Q: How does a minibinder grip a mostly helical surface where small hydrophobic side chains lie among acids and arginines?

A: It has to cover the nonpolar patch while accommodating the charges around it. Here the target is a DUF4145 domain-containing protein from Pseudomonadota. Every structure and binding outcome that follows is computed, not measured.

Q: The target's sequence is MIVPSEAPVPPPHYDMPDVCIEYYNEARDVVARSPRAAAALLRLTIQKLLVELGEKGKSINDDIGALVAKGLPVEVQQALDYCRVVGNNAVHPGEIEINDDPNIANSLFEMINFIVEVRISHPKKVSNLYNILPEGALRAVEKRDGEAGNT

The starting binder is DEEEIERLKRQIRSMKRAKEVFEEIYEEEEVDDEEEEKREEILEDFNSELAILKYQLEITKERLKQQ

This is the structural model for those sequences.
């Protein structure tokens, strides 16, 4: 059996915001030595990511709640809550001992990249195609949705 | 070599930032005495890891000087 502990942590997602890339890569630099330090840096990464997604960046829990109220898909909410709980374990040791299992720290990297894919890459691809539509069609959509709200 | 020195410097910087994040969370949260003791143990672990990295950096610098 291949020993997975030597598998490299994933690089930052191509569409990860620049401010997040900095802290993500710092976590990669320390994860082998201290999964706890990596988790703390990834908690900071998530905080910055939530700001890039339009949230306040003051409370990860509150920001997730606000996104859920706006219709965040359950899989993304679960990925964010996974990162929040594991990242809090770096500060408040409890039932999860991150230093005992390097795969837990690896999972944080994977979850953050998943969140970027769904919340940044997918909307970017859709928006790029949507905005090719003729101006008349775009105005018709705005009129449908704006008139419903105006009346 | 010089690549090893730069790698160790990055790790030290990253560990310092991780410790700062942990300390900032401390300042924002009120905890009982038992939780505070656990947090102090974690801070001591950060300091121990930093000391090891700084020692490794010193040894690597001395090795390079003796080339």
């Amino acid at each position: 059996m291949i020993v997975p502990s030597e598998a490299p942590v994933p690089p930052p997602h191509y569409d990860m915001p620049d401010v997040c890339i900095e802290y993500y890569n710092e976590a990669r630099d320390v994860v082998a030595r201290s999964p706890r330090a990596a988790a703390a840096l990834l908690r900071l990464t998530i905080q910055k990511l939530l700001v890039e997604l339009g949230e306040k960046g003051k409370s990860i829990n509150d920001d997730i709640g606000a996104l859920v109220a706006k219709g965040l898909p359950v899989e993304v909410q679960q990925a964010l809550d996974y990162c929040r709980v594991v990242g809090n374990n770096a500060v408040h040791p409890g039932e999860i001992e991150i230093n005992d299992d390097p795969n837990i720290a690896n999972s944080l990297f994977e979850m953050i990249n998943f969140i970027v894919e769904v919340r940044i890459s997918h909307p970017k691809k859709v928006s790029n195609l949507y905005n090719i539509l003729p101006e008349g069609a775009l105005r018709a959509v705005e009129k449908r949705d704006g008139e419903a709200g105006n009346t | 070599d010089e690549e090893e020195i730069e790698r160790l410097k990055r790790q030290i910087r990253s560990m310092k930032r991780a410790k700062e994040v942990f300390e900032e969370i401390y300042e924002e949260e009120e905890v009982d005495d038992e939780e505070e003791e656990k947090r102090e143990e974690i801070l001591e672990d950060f300091n121990s890891e930093l000391a090891i990295l700084k020692y490794q950096l010193e040894i690597t610098k001395e090795r390079l000087k003796q080339q």

What do R39P and I42M, both in the binder's second helix, do?

A: They are predicted to be harmful. M42 keeps isoleucine's contacts with target R36 and P93 and adds V91, but binder R39 and E35 both lose hydrogen bonds to target H92. Proline may also disrupt the helix.

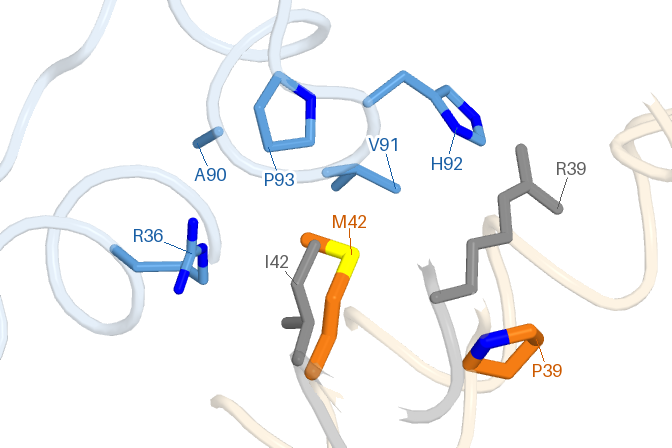
R39P and I42M near target R36, V91, H92 and P93, with old side chains gray, new ones orange and target residues blue. The close-ups each come from a single predicted structure, whose polar contacts are dashed; the discussion ignores those that don't recur across predictions.

Q: What about S14K in the first helix, with E49R in the second?

A: This pair is predicted to be very harmful, leaving no reliable docking arrangement. S14 sits against target E26, where lysine may be too long. E49 forms a salt bridge with target R33, which arginine would probably repel.

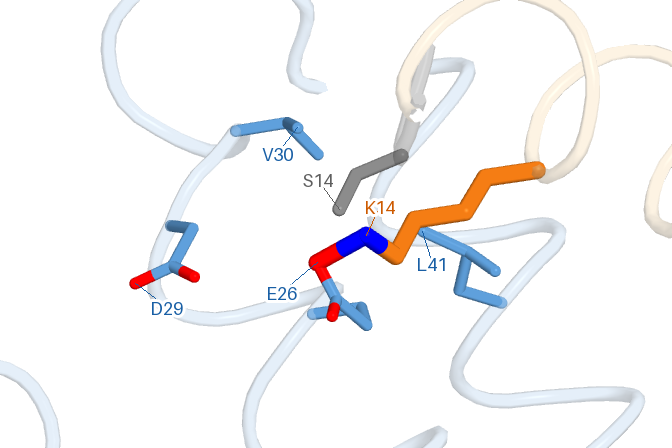
S14K beside target E26, D29, V30 and L41.

Q: And R39L with F46I, in the second helix?

A: The prediction is harmful. Leucine cannot make R39's hydrogen bond to target H92, and isoleucine loses F46's contact with target A37. Binder F22 gains contacts with target R36 and A40, apparently too little compensation.

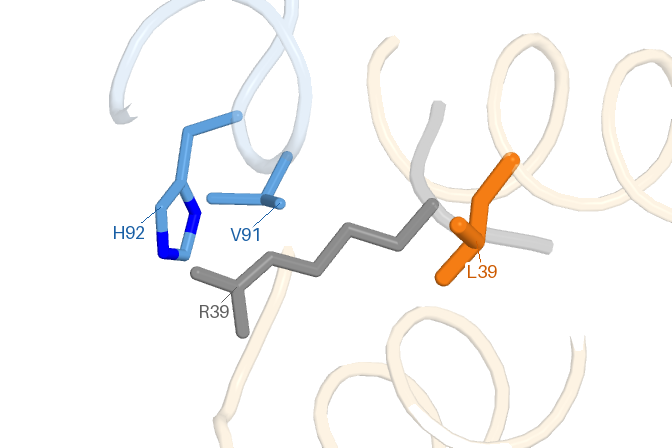
R39L near target V91 and H92.

Q: How do I25W and I52D, one in each helix, fare?

A: They are predicted to be harmless, with no real change, so the start remains the working design. W25 still lies against target R43 and V91 and also reaches N88. D52 turns a glancing contact with target R33 into a salt bridge, while binder Q56 loses its hydrogen bond there, perhaps an even trade.

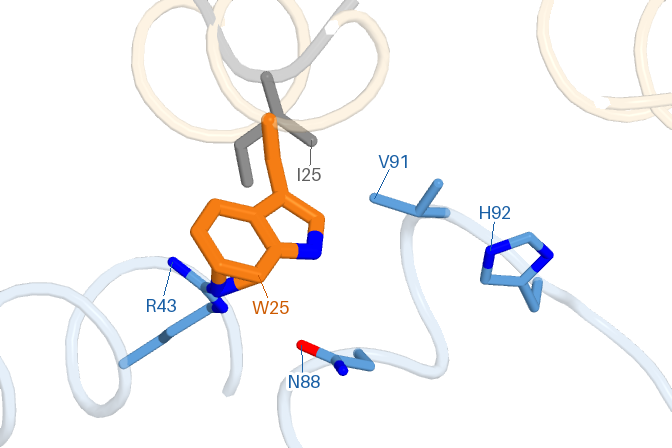
I25W beside target R43, N88, V91 and H92.

Q: Next, M15L and V21T in the first helix?

A: These are predicted to be severely harmful, and the complex becomes uncertain. M15 spans target V30, S34 and A37, which branched leucine may fit poorly. V21 covers target A40 and L44, where threonine would put a hydroxyl against nonpolar groups. Either could be responsible.

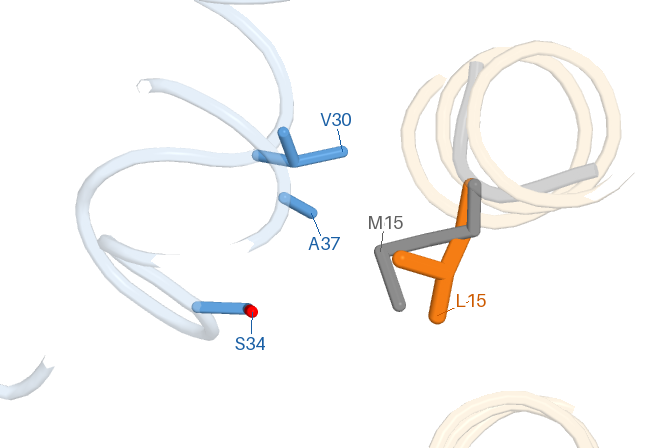
M15L near target V30, S34 and A37.

Q: What of Q11N in the first helix and Q56L in the second?

A: Together they are predicted to be harmful. Q11 hydrogen-bonds to the backbone of target D29, and Q56 to target R33. Both replacements only graze the target: asparagine is presumably too short, and leucine has no polar group.

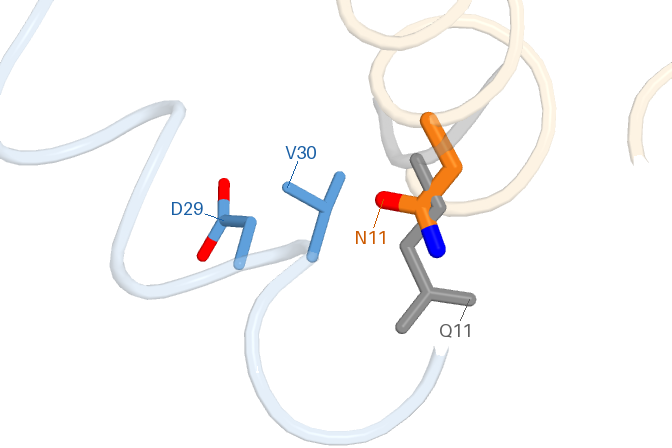
Q11N beside target D29 and V30.

Q: And F22V in the first helix, with L64Y in the second?

A: This round is predicted to be helpful, and both mutations enter the working design. F22 rests on target A90 and V91, whereas valine merely brushes A40. Position 64 makes no lasting contact either way. Binder F46 gains target R36, while binder E35 loses its bond to target H92. Removing the ring may let the helices settle, but the contacts offer no clear explanation.

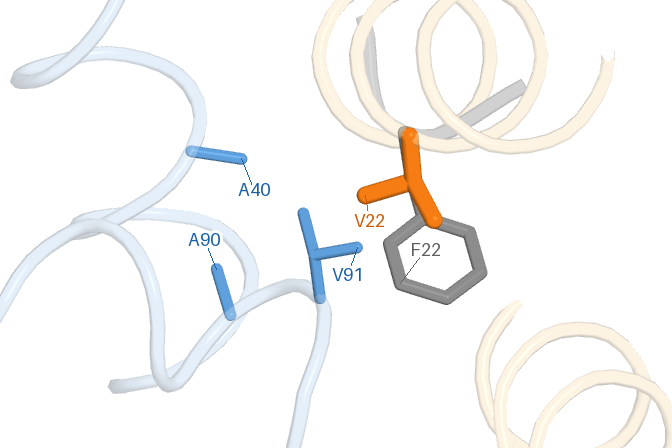
F22V near target A40, A90 and V91.

Q: What happens with R10Y and R17W in the first helix?

A: The pair is predicted to be very harmful, with no dependable placement for the binder. R10 only skims target D29, but R17 forms salt bridges with target E22 and E26 and lies along Y23 and L41. Tryptophan cannot replace that charge, the likelier cause.

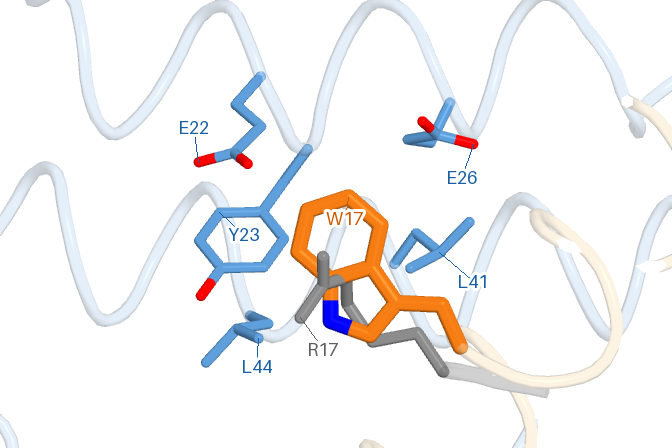
R17W among target E22, Y23, E26, L41 and L44.

Q: Then R10I and I25K, in the same helix?

A: They are predicted to be strongly harmful. Position 10 hardly touches target D29 before or after. K25 keeps isoleucine's contact with target V91 but brings a positive charge close to target R43, suggesting repulsion.

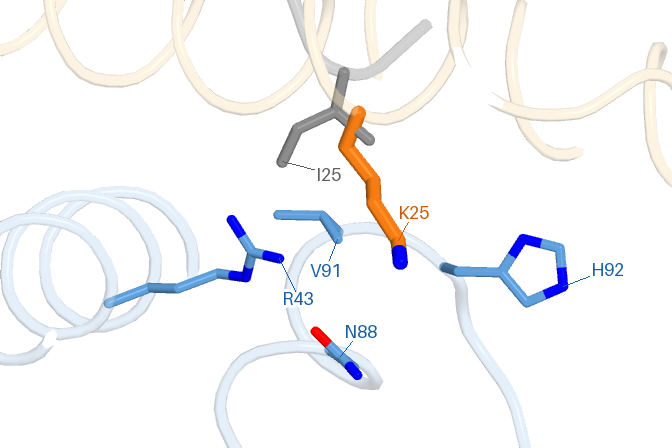
I25K beside target R43, N88, V91 and H92.

Q: How about A18E in the first helix and L53N in the second?

A: Very harmful is the prediction, and no convincing complex emerges. A18 nestles against target A37 and L41, where glutamate would probably bury a charge. Asparagine also removes the hydrophobic side chain that L53 lays against target R33.

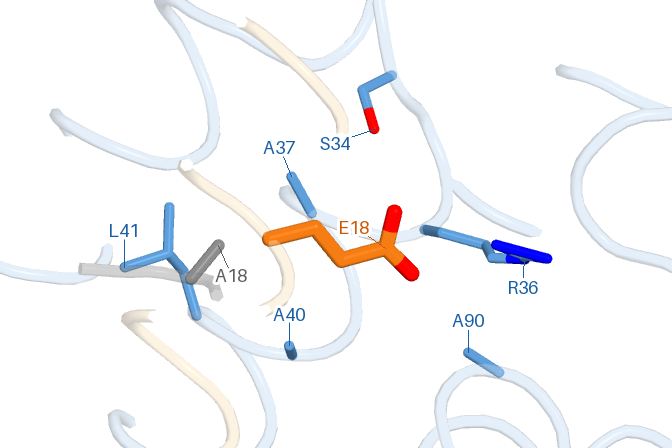
A18E near target A37, A40 and L41.

Q: And S14A in the first helix, with E35K in the second?

A: These are predicted to be helpful, and the working design takes both. A14 keeps serine's contact with target E26, and binder Q11 gains target V30. E35 now only grazes target H92, and K35 has no stable contact. Alanine's small size and preference for helices may help, though neither mutation is tested alone.

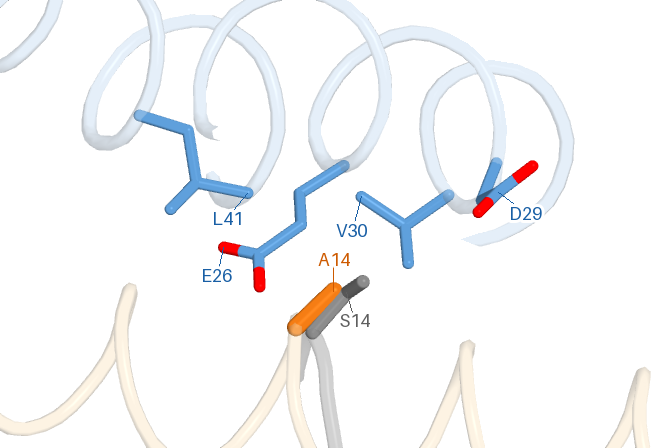
S14A beside target E26, D29, V30 and L41.

Q: What about E2L and E41A, one in each helix?

A: They are predicted to be harmless, bringing no gain, and are not kept. Neither position holds a contact with the target before or after.

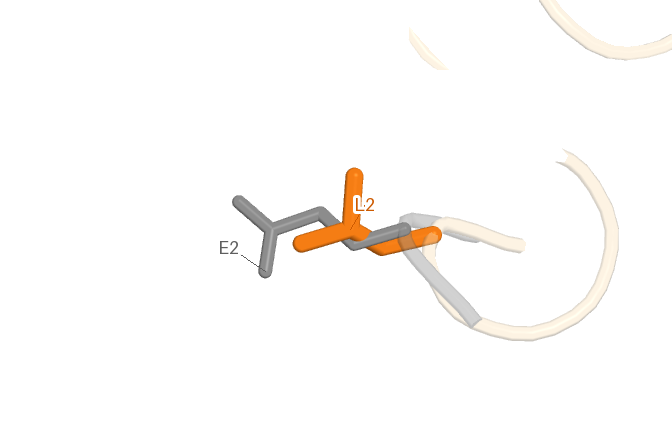
E2L, with no target residue close enough to draw.

Q: And I42S with E49Q in the second helix?

A: This pair is also predicted to be harmless, and the working design stays put. I42's packing on target R36 and P93 and E49's salt bridge to target R33 dwindle to light touches, and binder I25 and Y26 lose their packing on target V91. The contacts do not explain why this costs so little.

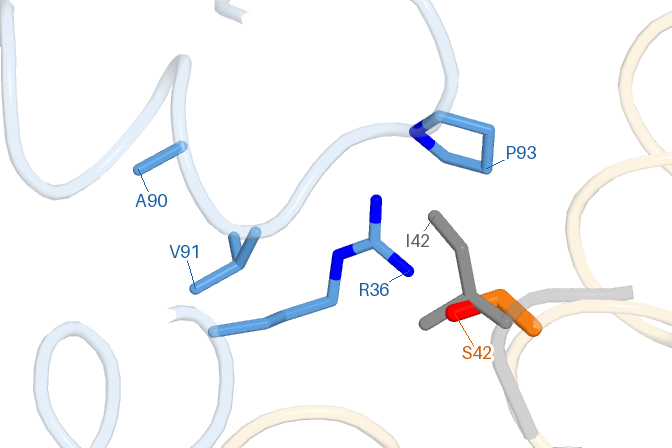
I42S near target R36, A90, V91 and P93.

Q: What comes of A14K in the first helix and F46W in the second?

A: They are predicted to be severely harmful, leaving the binder's position unresolved. A14 sits against target E26, and F46 against target R36 and A37, so both larger replacements may crowd the interface. Lysine at 14 has now accompanied two large setbacks, despite the acids nearby.

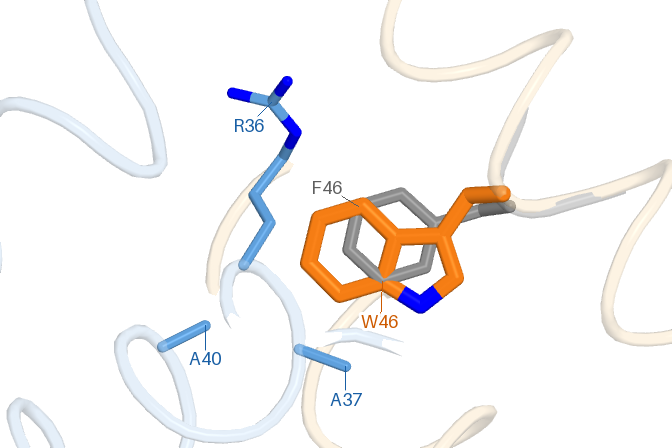
F46W laid onto the earlier design's pose, near target R36, A37 and A40.

Q: How do A18L and V22I in the first helix fare?

A: The outcome is predicted to be very harmful, again without a trustworthy complex. V22 only brushes target A40 and V91, while A18 presses on target A37 and L41. Uncharged leucine faring as badly as glutamate suggests that position 18 lacks room, although each comes with another mutation.

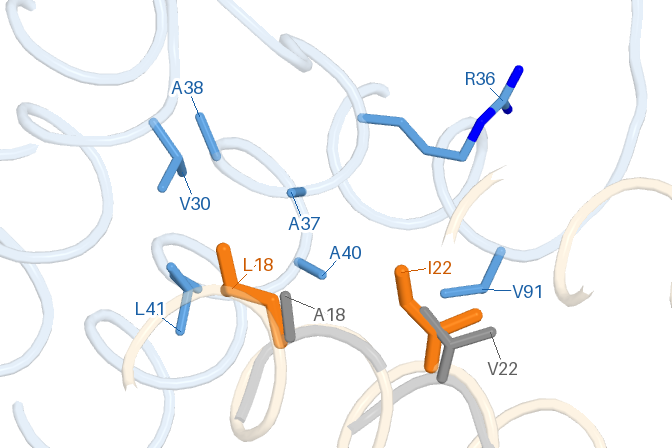
A18L and V22I laid onto the earlier design's pose, near target A37, A40, L41 and V91.

Q: And I25V in the first helix with F46M in the second?

A: These are predicted to be harmful. V25 retains contact with target R43 and V91, but M46 keeps only target A37, losing R36. Binder Y26 loses its packing and backbone hydrogen bond at target V91, and binder M15 loses target S34. The smaller side chains may support their neighbors less well.

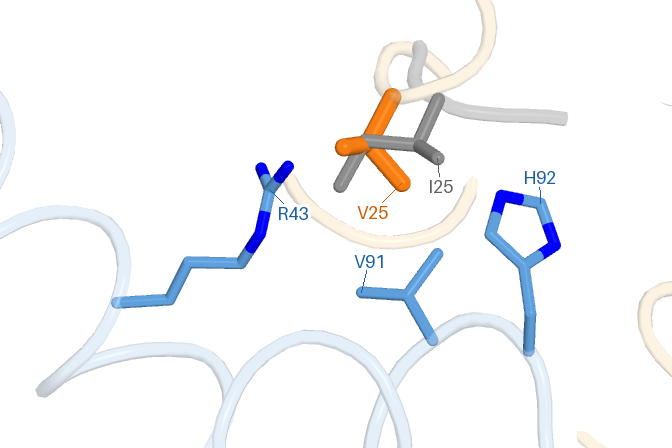
I25V beside target R43, V91 and H92.

Q: Which design is best overall?

A: The one carrying S14A, F22V, E35K and L64Y, predicted to be far better than the start and to have a well-defined interface: DEEEIERLKRQIRAMKRAKEVVEEIYEEEEVDDEKEEKREEILEDFNSELAILKYQLEITKERYKQQ

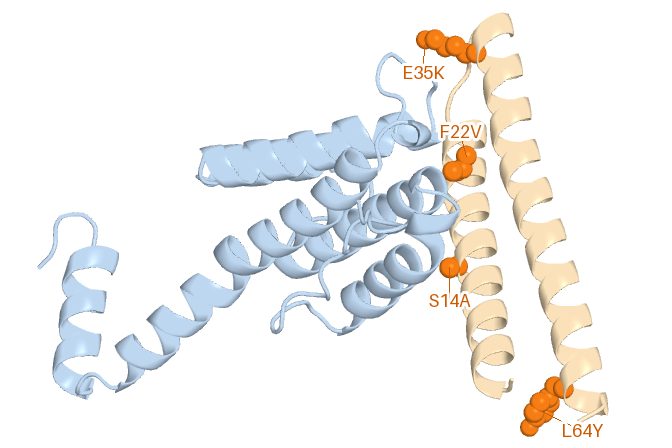
The final complex, with the target pale blue, the binder pale orange and side chains that differ from the start as orange spheres.

Q: So what does this target want from a binder?

A: With the caution that mutations come in pairs, the predictions favor a first helix with small residues at 14 and 18, and hydrophobic M15, V21 and I25 covering target V30, A37, A40, L44 and V91. Valine appears to suffice at 22. Binder R17 pairs with target E22 and E26, while binder Q11 and Y26 bond to the target's backbone. In the second helix, phenylalanine at 46 fares best against target R36 and A37, and binder L53 and Q56 meet target R33; positions 42 and 49 tolerate serine and glutamine.

The predictions argue against bulk at 14 or 18, polar groups on the hydrophobic patch, losing the charge at 17, proline within a helix, and positive charges facing target R33 or R43.